Target, the mitochondrial Cx9C motif-containing protein 4 from leotiomyceta: MPLKNDIATEQPCHSKACAIQDCLAKNNYSEEKCRSQVDALYDCCNAFYEKNGDDATSVSCPKAHLLRLKMKQRSEERQA

Starting nanobody (VHH): DVQLVESGGGLVQAGGSLGLSCAASGTIVGVFIMGWYRQAPGKQREMVATSDRDGNTNYADSAKGRFTISRDNAKNTVYLQMNSLKPEDTAVYYCNYHILEEDGSIRGYWGQGTQVTVSS

In silico complex, binder last:
Amino acid sequence: MPLKNDIATEQPCHSKACAIQDCLAKNNYSEEKCRSQVDALYDCCNAFYEKNGDDATSVSCPKAHLLRLKMKQRSEERQA
Amino acid sequence: DVQLVESGGGLVQAGGSLGLSCAASGTIVGVFIMGWYRQAPGKQREMVATSDRDGNTNYADSAKGRFTISRDNAKNTVYLQMNSLKPEDTAVYYCNYHILEEDGSIRGYWGQGTQVTVSS
Repeated sequence: MPLKNDIATEQPCHSKACAIQDCLAKNNYSEEKCRSQVDALYDCCNAFYEKNGDDATSVSCPKAHLLRLKMKQRSEERQA
Repeated sequence: DVQLVESGGGLVQAGGSLGLSCAASGTIVGVFIMGWYRQAPGKQREMVATSDRDGNTNYADSAKGRFTISRDNAKNTVYLQMNSLKPEDTAVYYCNYHILEEDGSIRGYWGQGTQVTVSS
């Protein structure tokens, strides 16, 4: 599956959403096995908001403040 | 909360056709994968068809050529058109969605199931 620069070209973060879909399909739709792909989406969405402002929207991204709370929660889980 | 509502099941004669639909309700950021599974009595649940956000589809060998999955992203609805039905297609059919929620969580949801019975 070809990957493109999602921030500037089509739907923001589309390629990261595709990676989650691929991971789910390969892993019998287990969300737990696809956490790294989810974290990559979060990183992409955060960069999107840093560039375009927190009021921007993308169908692949949660709202900016919820995204940042979830990213912090995920970071704390990894260090535990 | 997201809820899946299935419809379209019933009794049909062998060789006949039946259309299933499954609509998602609730606040949804996006749907990654929609799919149909089925479970006959005494058997494990099996995948029938899936569709991703880009329209890529995957079918079980038993469904290829007879069943068609489609989706309406504006309505968050997935359809399964079943043609040339056989008695071995008799099962409870479940839809399954993987959804990105407002809080950034990705969760899988299952419908309650709809019975499809194919008489010979």

The site spans helical target residues, including His14, Ala17, Ile20, Gln21, Leu24, Glu31, Val38 and Tyr42, and loop residues at Tyr29 and from Val59 to Lys63. Numbering is sequential along each chain and follows no antibody scheme. All structures here are computer models, and every effect on binding is predicted from them, not measured. Each trial swaps nanobody residues in the running best, initially the starting design.

Trial 1 changes glutamate 102 to glutamine and isoleucine 106 to valine, both in CDR3. Glu102 grazes target Pro62, Lys63 and Leu66, while Ile106 packs against target Ile20 and Val38. The variant is predicted to outperform the running best, and both swaps are kept. Gln102 stays peripheral, and Val106 retains only Val38. Nanobody Phe32 gains target Leu24, while nanobody Asp54 loses its hydrogen bond to target His14. The smaller valine may let the interface settle differently, but neither swap is isolated.

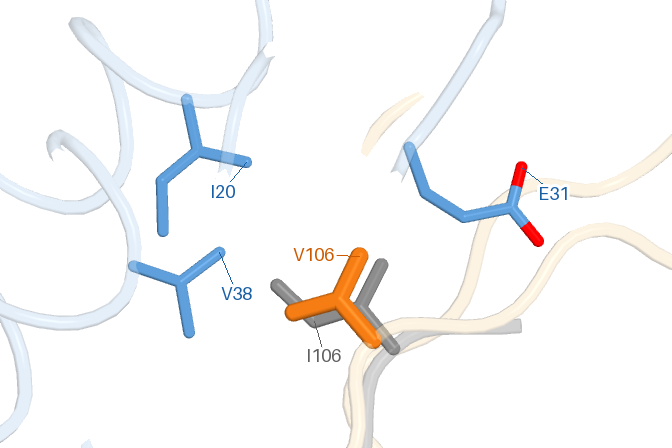
Isoleucine 106 to valine near target Ile20, Glu31 and Val38, with the old side chain gray, the new one orange and target residues blue. In every panel, a dashed line is a polar contact in that particular model; the discussion ignores those that don't recur across predictions.

Trial 2 changes phenylalanine 32 to leucine in CDR1, where the ring lies against target Ala17, Ile20 and Leu24. The swap seems to hurt predicted binding and is dropped. The variant cannot be placed reliably on the target. Leucine is still hydrophobic, but may cover this helix face less well than a flat ring.

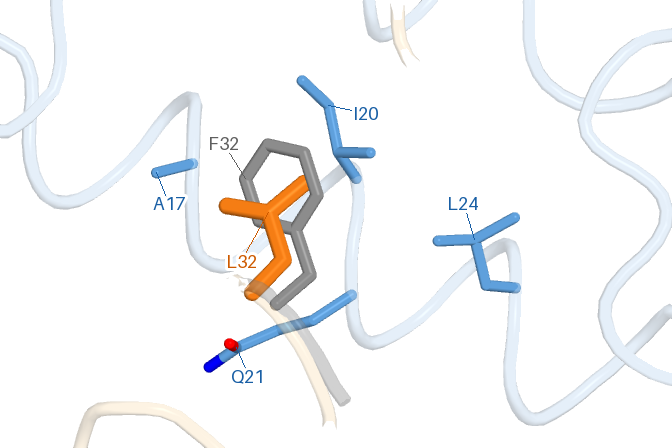
Phenylalanine 32 to leucine near target Ala17, Ile20, Gln21 and Leu24.

Trial 3 changes arginine 53 to valine in CDR2 and arginine 107 to leucine in CDR3. Arg53 packs against target Gln21, bonds to it through the backbone and hydrogen-bonds to target Ser60; Arg107 only brushes target Glu31. Engineered into the running best, the pair is predicted to loosen binding greatly and is discarded. No dependable pose emerges. Valine cannot make side-chain hydrogen bonds, a plausible cost at 53, though either swap could be responsible.

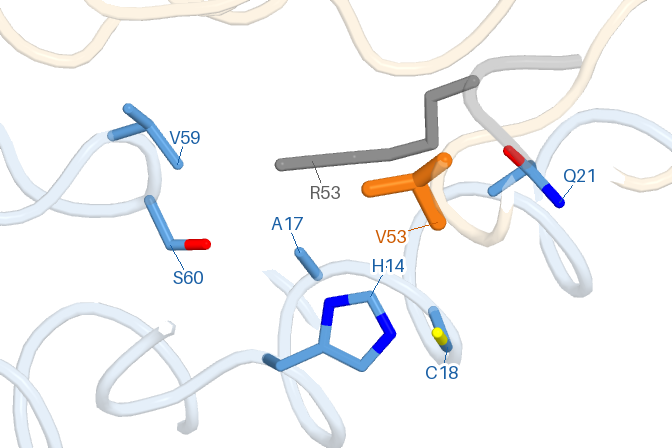
Arginine 53 to valine near target His14, Ala17, Cys18, Gln21, Val59 and Ser60.

Trial 4 changes phenylalanine 32 to glutamine and histidine 98 to leucine. Phe32 covers target Ala17, Ile20 and Leu24. His98, in CDR3, packs against target Leu24 and Tyr29 and hydrogen-bonds to Glu31 and the Tyr29 backbone. The computed outcome is a loss of binding, so neither swap stays. The pose is uncertain, and losing the aromatic ring, the histidine's bonds or both could explain the result.

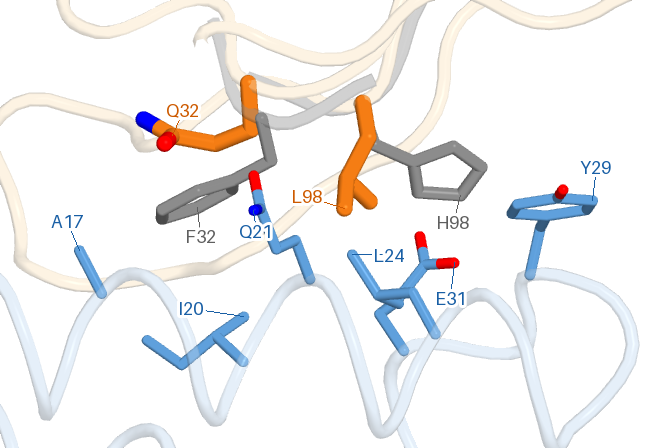
Phenylalanine 32 to glutamine and histidine 98 to leucine, overlaid on the earlier pose, near target Ile20, Leu24, Tyr29 and Glu31.

Trial 5 changes glycine 104 to serine in CDR3, where the backbone hydrogen-bonds to target Tyr42. All told, the variant is expected to bind more weakly and is set aside. Its placement is unresolved. Even a small side chain may crowd the target or disfavor a bend that glycine allows.

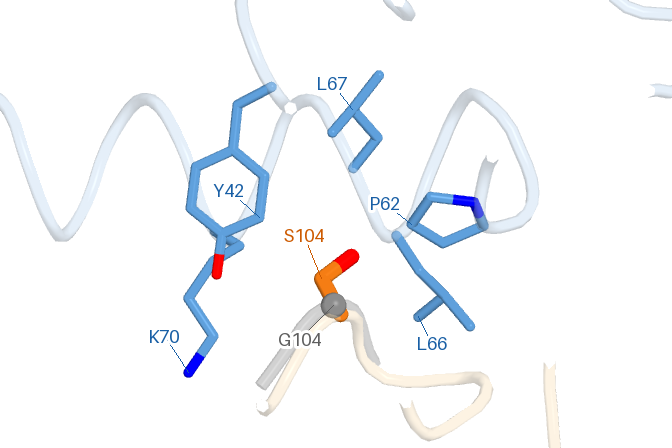
Glycine 104 to serine near target Tyr42, Pro62, Leu66 and Lys70.

Trial 6 changes aspartate 103 to threonine, at a CDR3 position skimming target Leu66 and Lys70. The variant is predicted to surpass the running best and replaces it. Thr103 is equally peripheral, but nanobody Gln102 now bonds to the target Lys63 backbone, and nanobody Val29 and Val106 gain target Ser60 and Glu31, respectively. CDR2 loses several contacts with target Gln21. The benefit may be indirect, through the shape of CDR3.

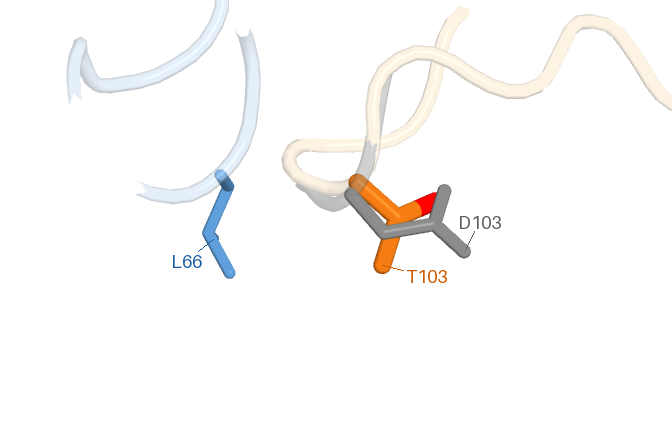
Aspartate 103 to threonine near target Leu66.

Trial 7 changes arginine 53 to glutamine and asparagine 58 to lysine, both in CDR2. Arg53 now only packs against target Gln21, and Asn58 has no consistent partner. The pair seems to help predicted binding and is carried forward. Gln53 keeps that packing and hydrogen-bonds to target Gln21, through both side chain and backbone, and to the Ala17 backbone. Nanobody Ile33 and Asp52 also engage Gln21, while Lys58 finds no lasting contact. An amide that both donates and accepts bonds plausibly suits Gln21, although the swaps are not separated.

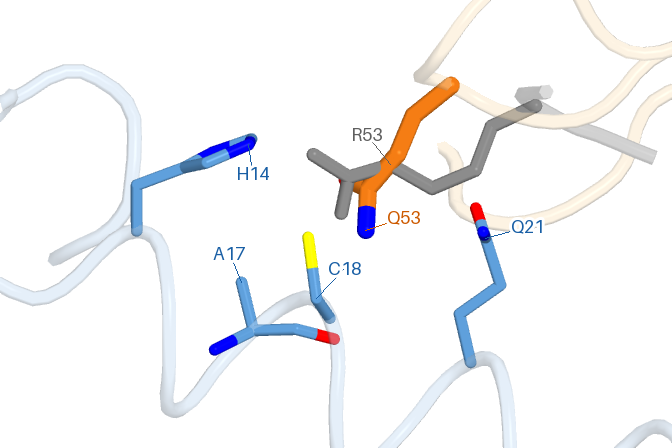
Arginine 53 to glutamine near target His14, Ala17, Cys18 and Gln21.

Trial 8 changes glycine 104 to asparagine, at the backbone bond to target Tyr42. Built into the running best, the swap is predicted to loosen binding sharply and is rejected. The models give no trustworthy arrangement. Asparagine tolerates some glycine-like bends, so lack of room may be part of the problem.

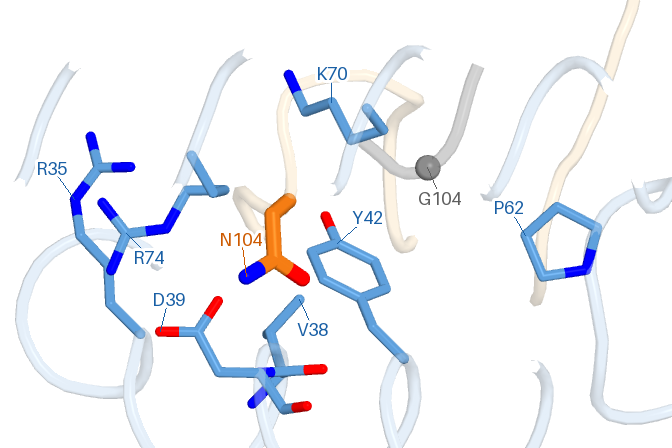
Glycine 104 to asparagine, overlaid on the earlier pose, near target Val38, Asp39, Tyr42 and Lys70.

Trial 9 changes phenylalanine 32 to tyrosine, where the ring now touches target Ala17, Ile20, Gln21 and Leu24. The computed outcome is a gain in binding, and the swap is adopted. Tyr32 keeps all four partners, while nanobody Gln53 loses its bond to the target Ala17 backbone. The retained ring evidently fits, but no new contact explains the hydroxyl's advantage.

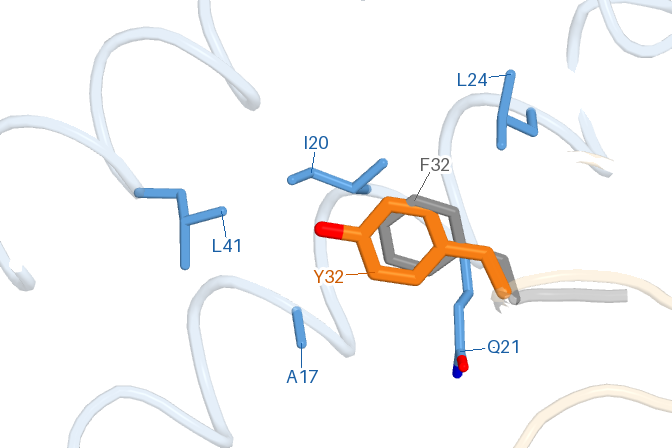
Phenylalanine 32 to tyrosine near target Ala17, Ile20, Gln21, Leu24 and Leu41.

Trial 10 changes glutamine 102 to glutamate and threonine 103 to aspartate. Gln102 bonds to the target Lys63 backbone, and Thr103 lightly touches target Leu66 and Lys70. Overall, the variant is expected to bind more weakly and is not kept. Both acids make only glancing contacts despite the nearby lysines, and the Lys63 bond disappears, perhaps because glutamate lacks the amide's hydrogen-bond donor.

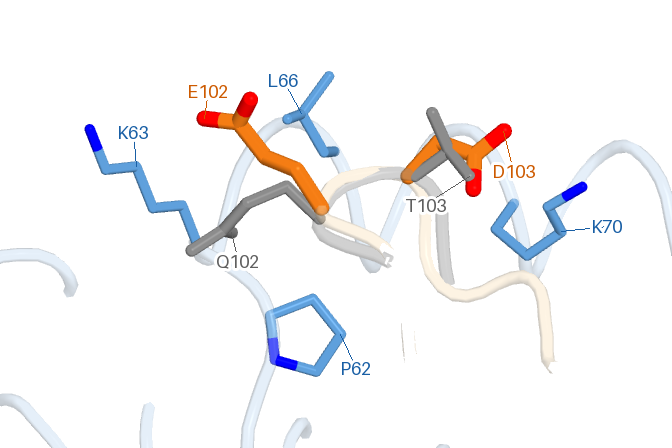
Glutamine 102 to glutamate and threonine 103 to aspartate near target Pro62, Lys63, Leu66 and Lys70.

Trial 11 changes glycine 104 to proline, again where the backbone meets target Tyr42. The running best is predicted to remain by far the better binder. The variant has no well-defined pose. Proline adds bulk and restricts the backbone, and all three replacements suggest that this position needs glycine's small size or flexibility.

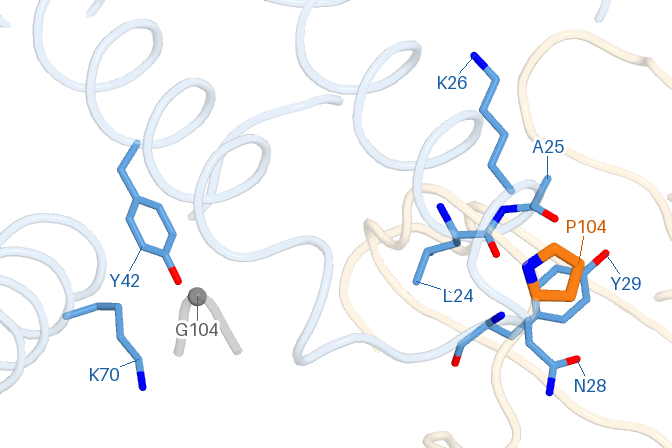
Glycine 104 to proline, overlaid on the earlier pose, with target Leu24, Tyr29, Tyr42 and Lys70.

Trial 12 changes aspartate 54 to glutamate in CDR2, where Asp54 hydrogen-bonds to target His14 and Gln21. The swap seems to hurt predicted binding and is dropped. Glu54 keeps His14 and packs against target Cys18 but loses Gln21. With charge unchanged, the extra methylene probably spoils the geometry for bridging both partners.

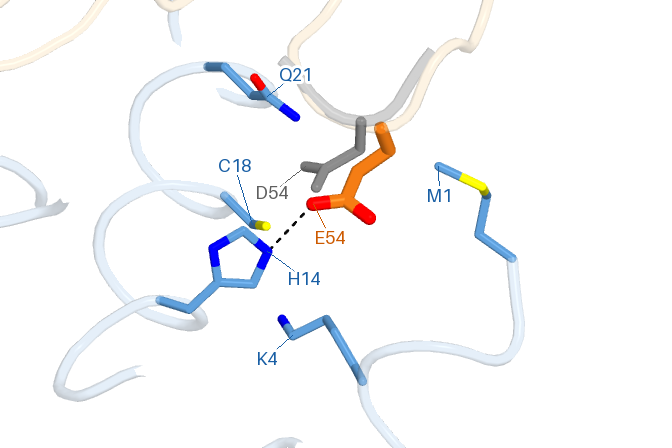
Aspartate 54 to glutamate near target His14, Cys18 and Gln21.

Trial 13 changes tyrosine 32 to leucine, replacing the ring over target Ala17, Ile20, Gln21 and Leu24. In the running best, this swap is predicted to loosen binding substantially and is discarded. Leu32 reaches only Ile20. Nanobody His98 and Leu100 pick up target Leu24 and Leu41, respectively, but Asp54 loses target Gln21 and Val106 loses target Glu31. As in trial 2, leucine appears unable to match a ring's coverage.

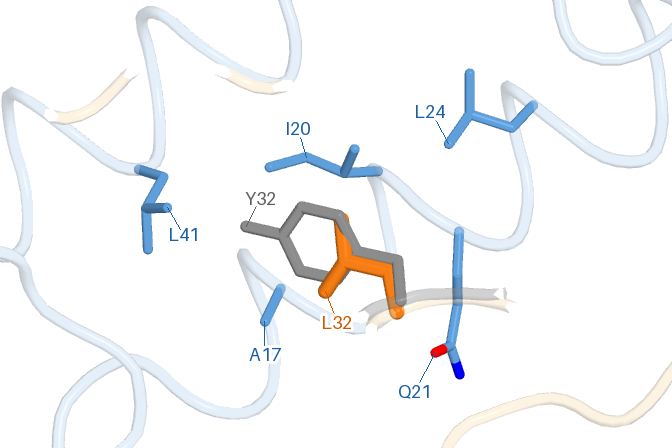
Tyrosine 32 to leucine near target Ala17, Ile20, Gln21, Leu24 and Leu41.

Trial 14 changes threonine 103 to aspartate and valine 106 to isoleucine. Thr103 skims target Leu66 and Lys70, and Val106 packs against target Glu31 and Val38. The computed outcome is a large loss of binding, and neither swap stays. Asp103 remains peripheral, while Ile106 trades Val38 for Ile20. Nanobody Val29 loses target Cys61 and Pro62, and Gln102 loses its bond to target Lys63. Together the swaps may shift the nanobody away from that target loop.

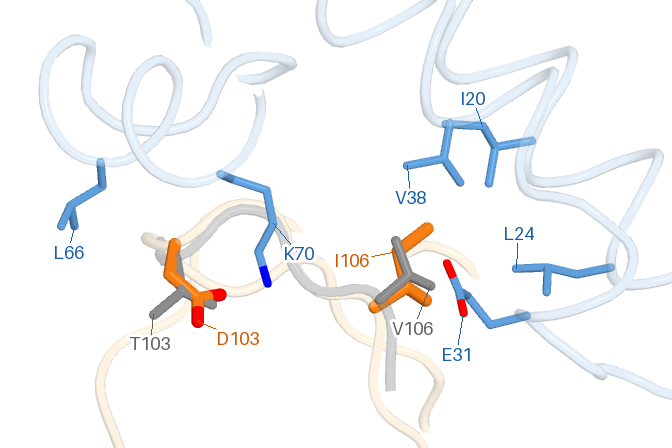
Threonine 103 to aspartate and valine 106 to isoleucine near target Ile20, Glu31, Val38, Leu66 and Lys70.

Trial 15 changes arginine 107 to glutamine, at the fringe of target Glu31. On balance, the variant is expected to bind about equally well, and the running best stands. Gln107 is just as marginal, and nanobody Val106 loses its Glu31 packing. The positive charge apparently contributes little.

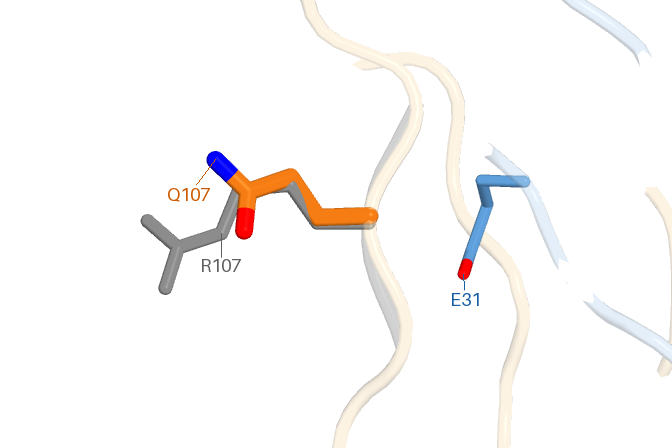
Arginine 107 to glutamine near target Glu31.

Trial 16 changes threonine 103 to aspartate and arginine 107 to leucine. Thr103 brushes target Leu66 and Lys70, and Arg107 brushes target Glu31. The running best is predicted to remain the better binder and is retained. Both new residues stay peripheral. Nanobody Thr50 and Leu100 gain target Tyr29 and Leu41, respectively, but Val29 loses target Pro62, Tyr32 loses Leu24 and Gln102 loses Lys63. That last bond vanishes whenever Asp103 returns, which suggests a role for threonine, though Leu107 may share the cost.

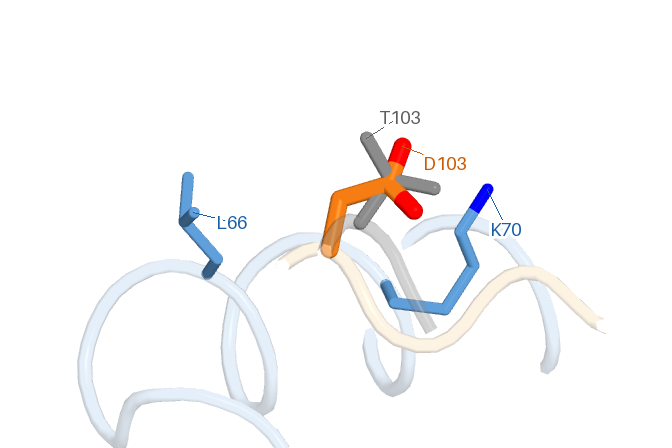
Threonine 103 to aspartate near target Leu66 and Lys70.

The overall best comes from trial 9 and is predicted to bind far better than the start, with a confidently modelled interface. It carries Tyr32, Gln53, Lys58, Gln102, Thr103 and Val106.

Final nanobody: DVQLVESGGGLVQAGGSLGLSCAASGTIVGVYIMGWYRQAPGKQREMVATSDQDGNTKYADSAKGRFTISRDNAKNTVYLQMNSLKPEDTAVYYCNYHILEQTGSVRGYWGQGTQVTVSS

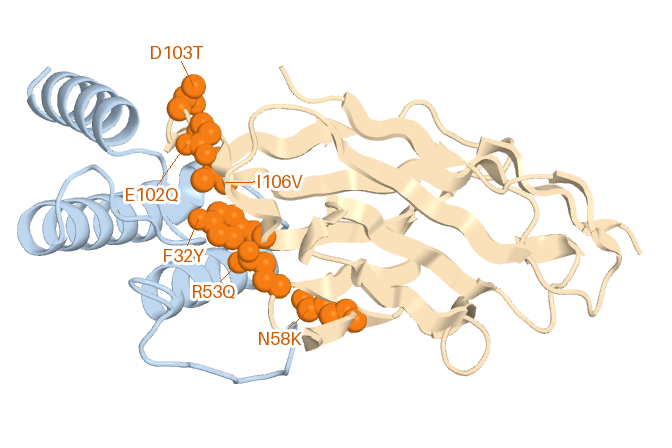
The final complex, with the target pale blue, the nanobody pale orange and side chains that differ from the start as orange spheres.

For this target, the predictions favor an aromatic ring at nanobody position 32, preferably tyrosine, across target Ala17, Ile20, Gln21 and Leu24. They favor a polar CDR2 around target Gln21, with Gln53 bonding to it and the short Asp54 bridging it to His14. In CDR3, they favor Gly104 at target Tyr42, Val106 against Val38, His98 between Tyr29 and Glu31, and neutral Gln102 and Thr103 near Lys63 and Leu66. The evidence for positions 53, 98, 102 and 106 comes only from paired swaps, while position 107 tolerates glutamine. The predictions disfavor leucine at 32, glutamate at 54, replacements for Gly104, and acids at the CDR3 tip, even with target lysines close by.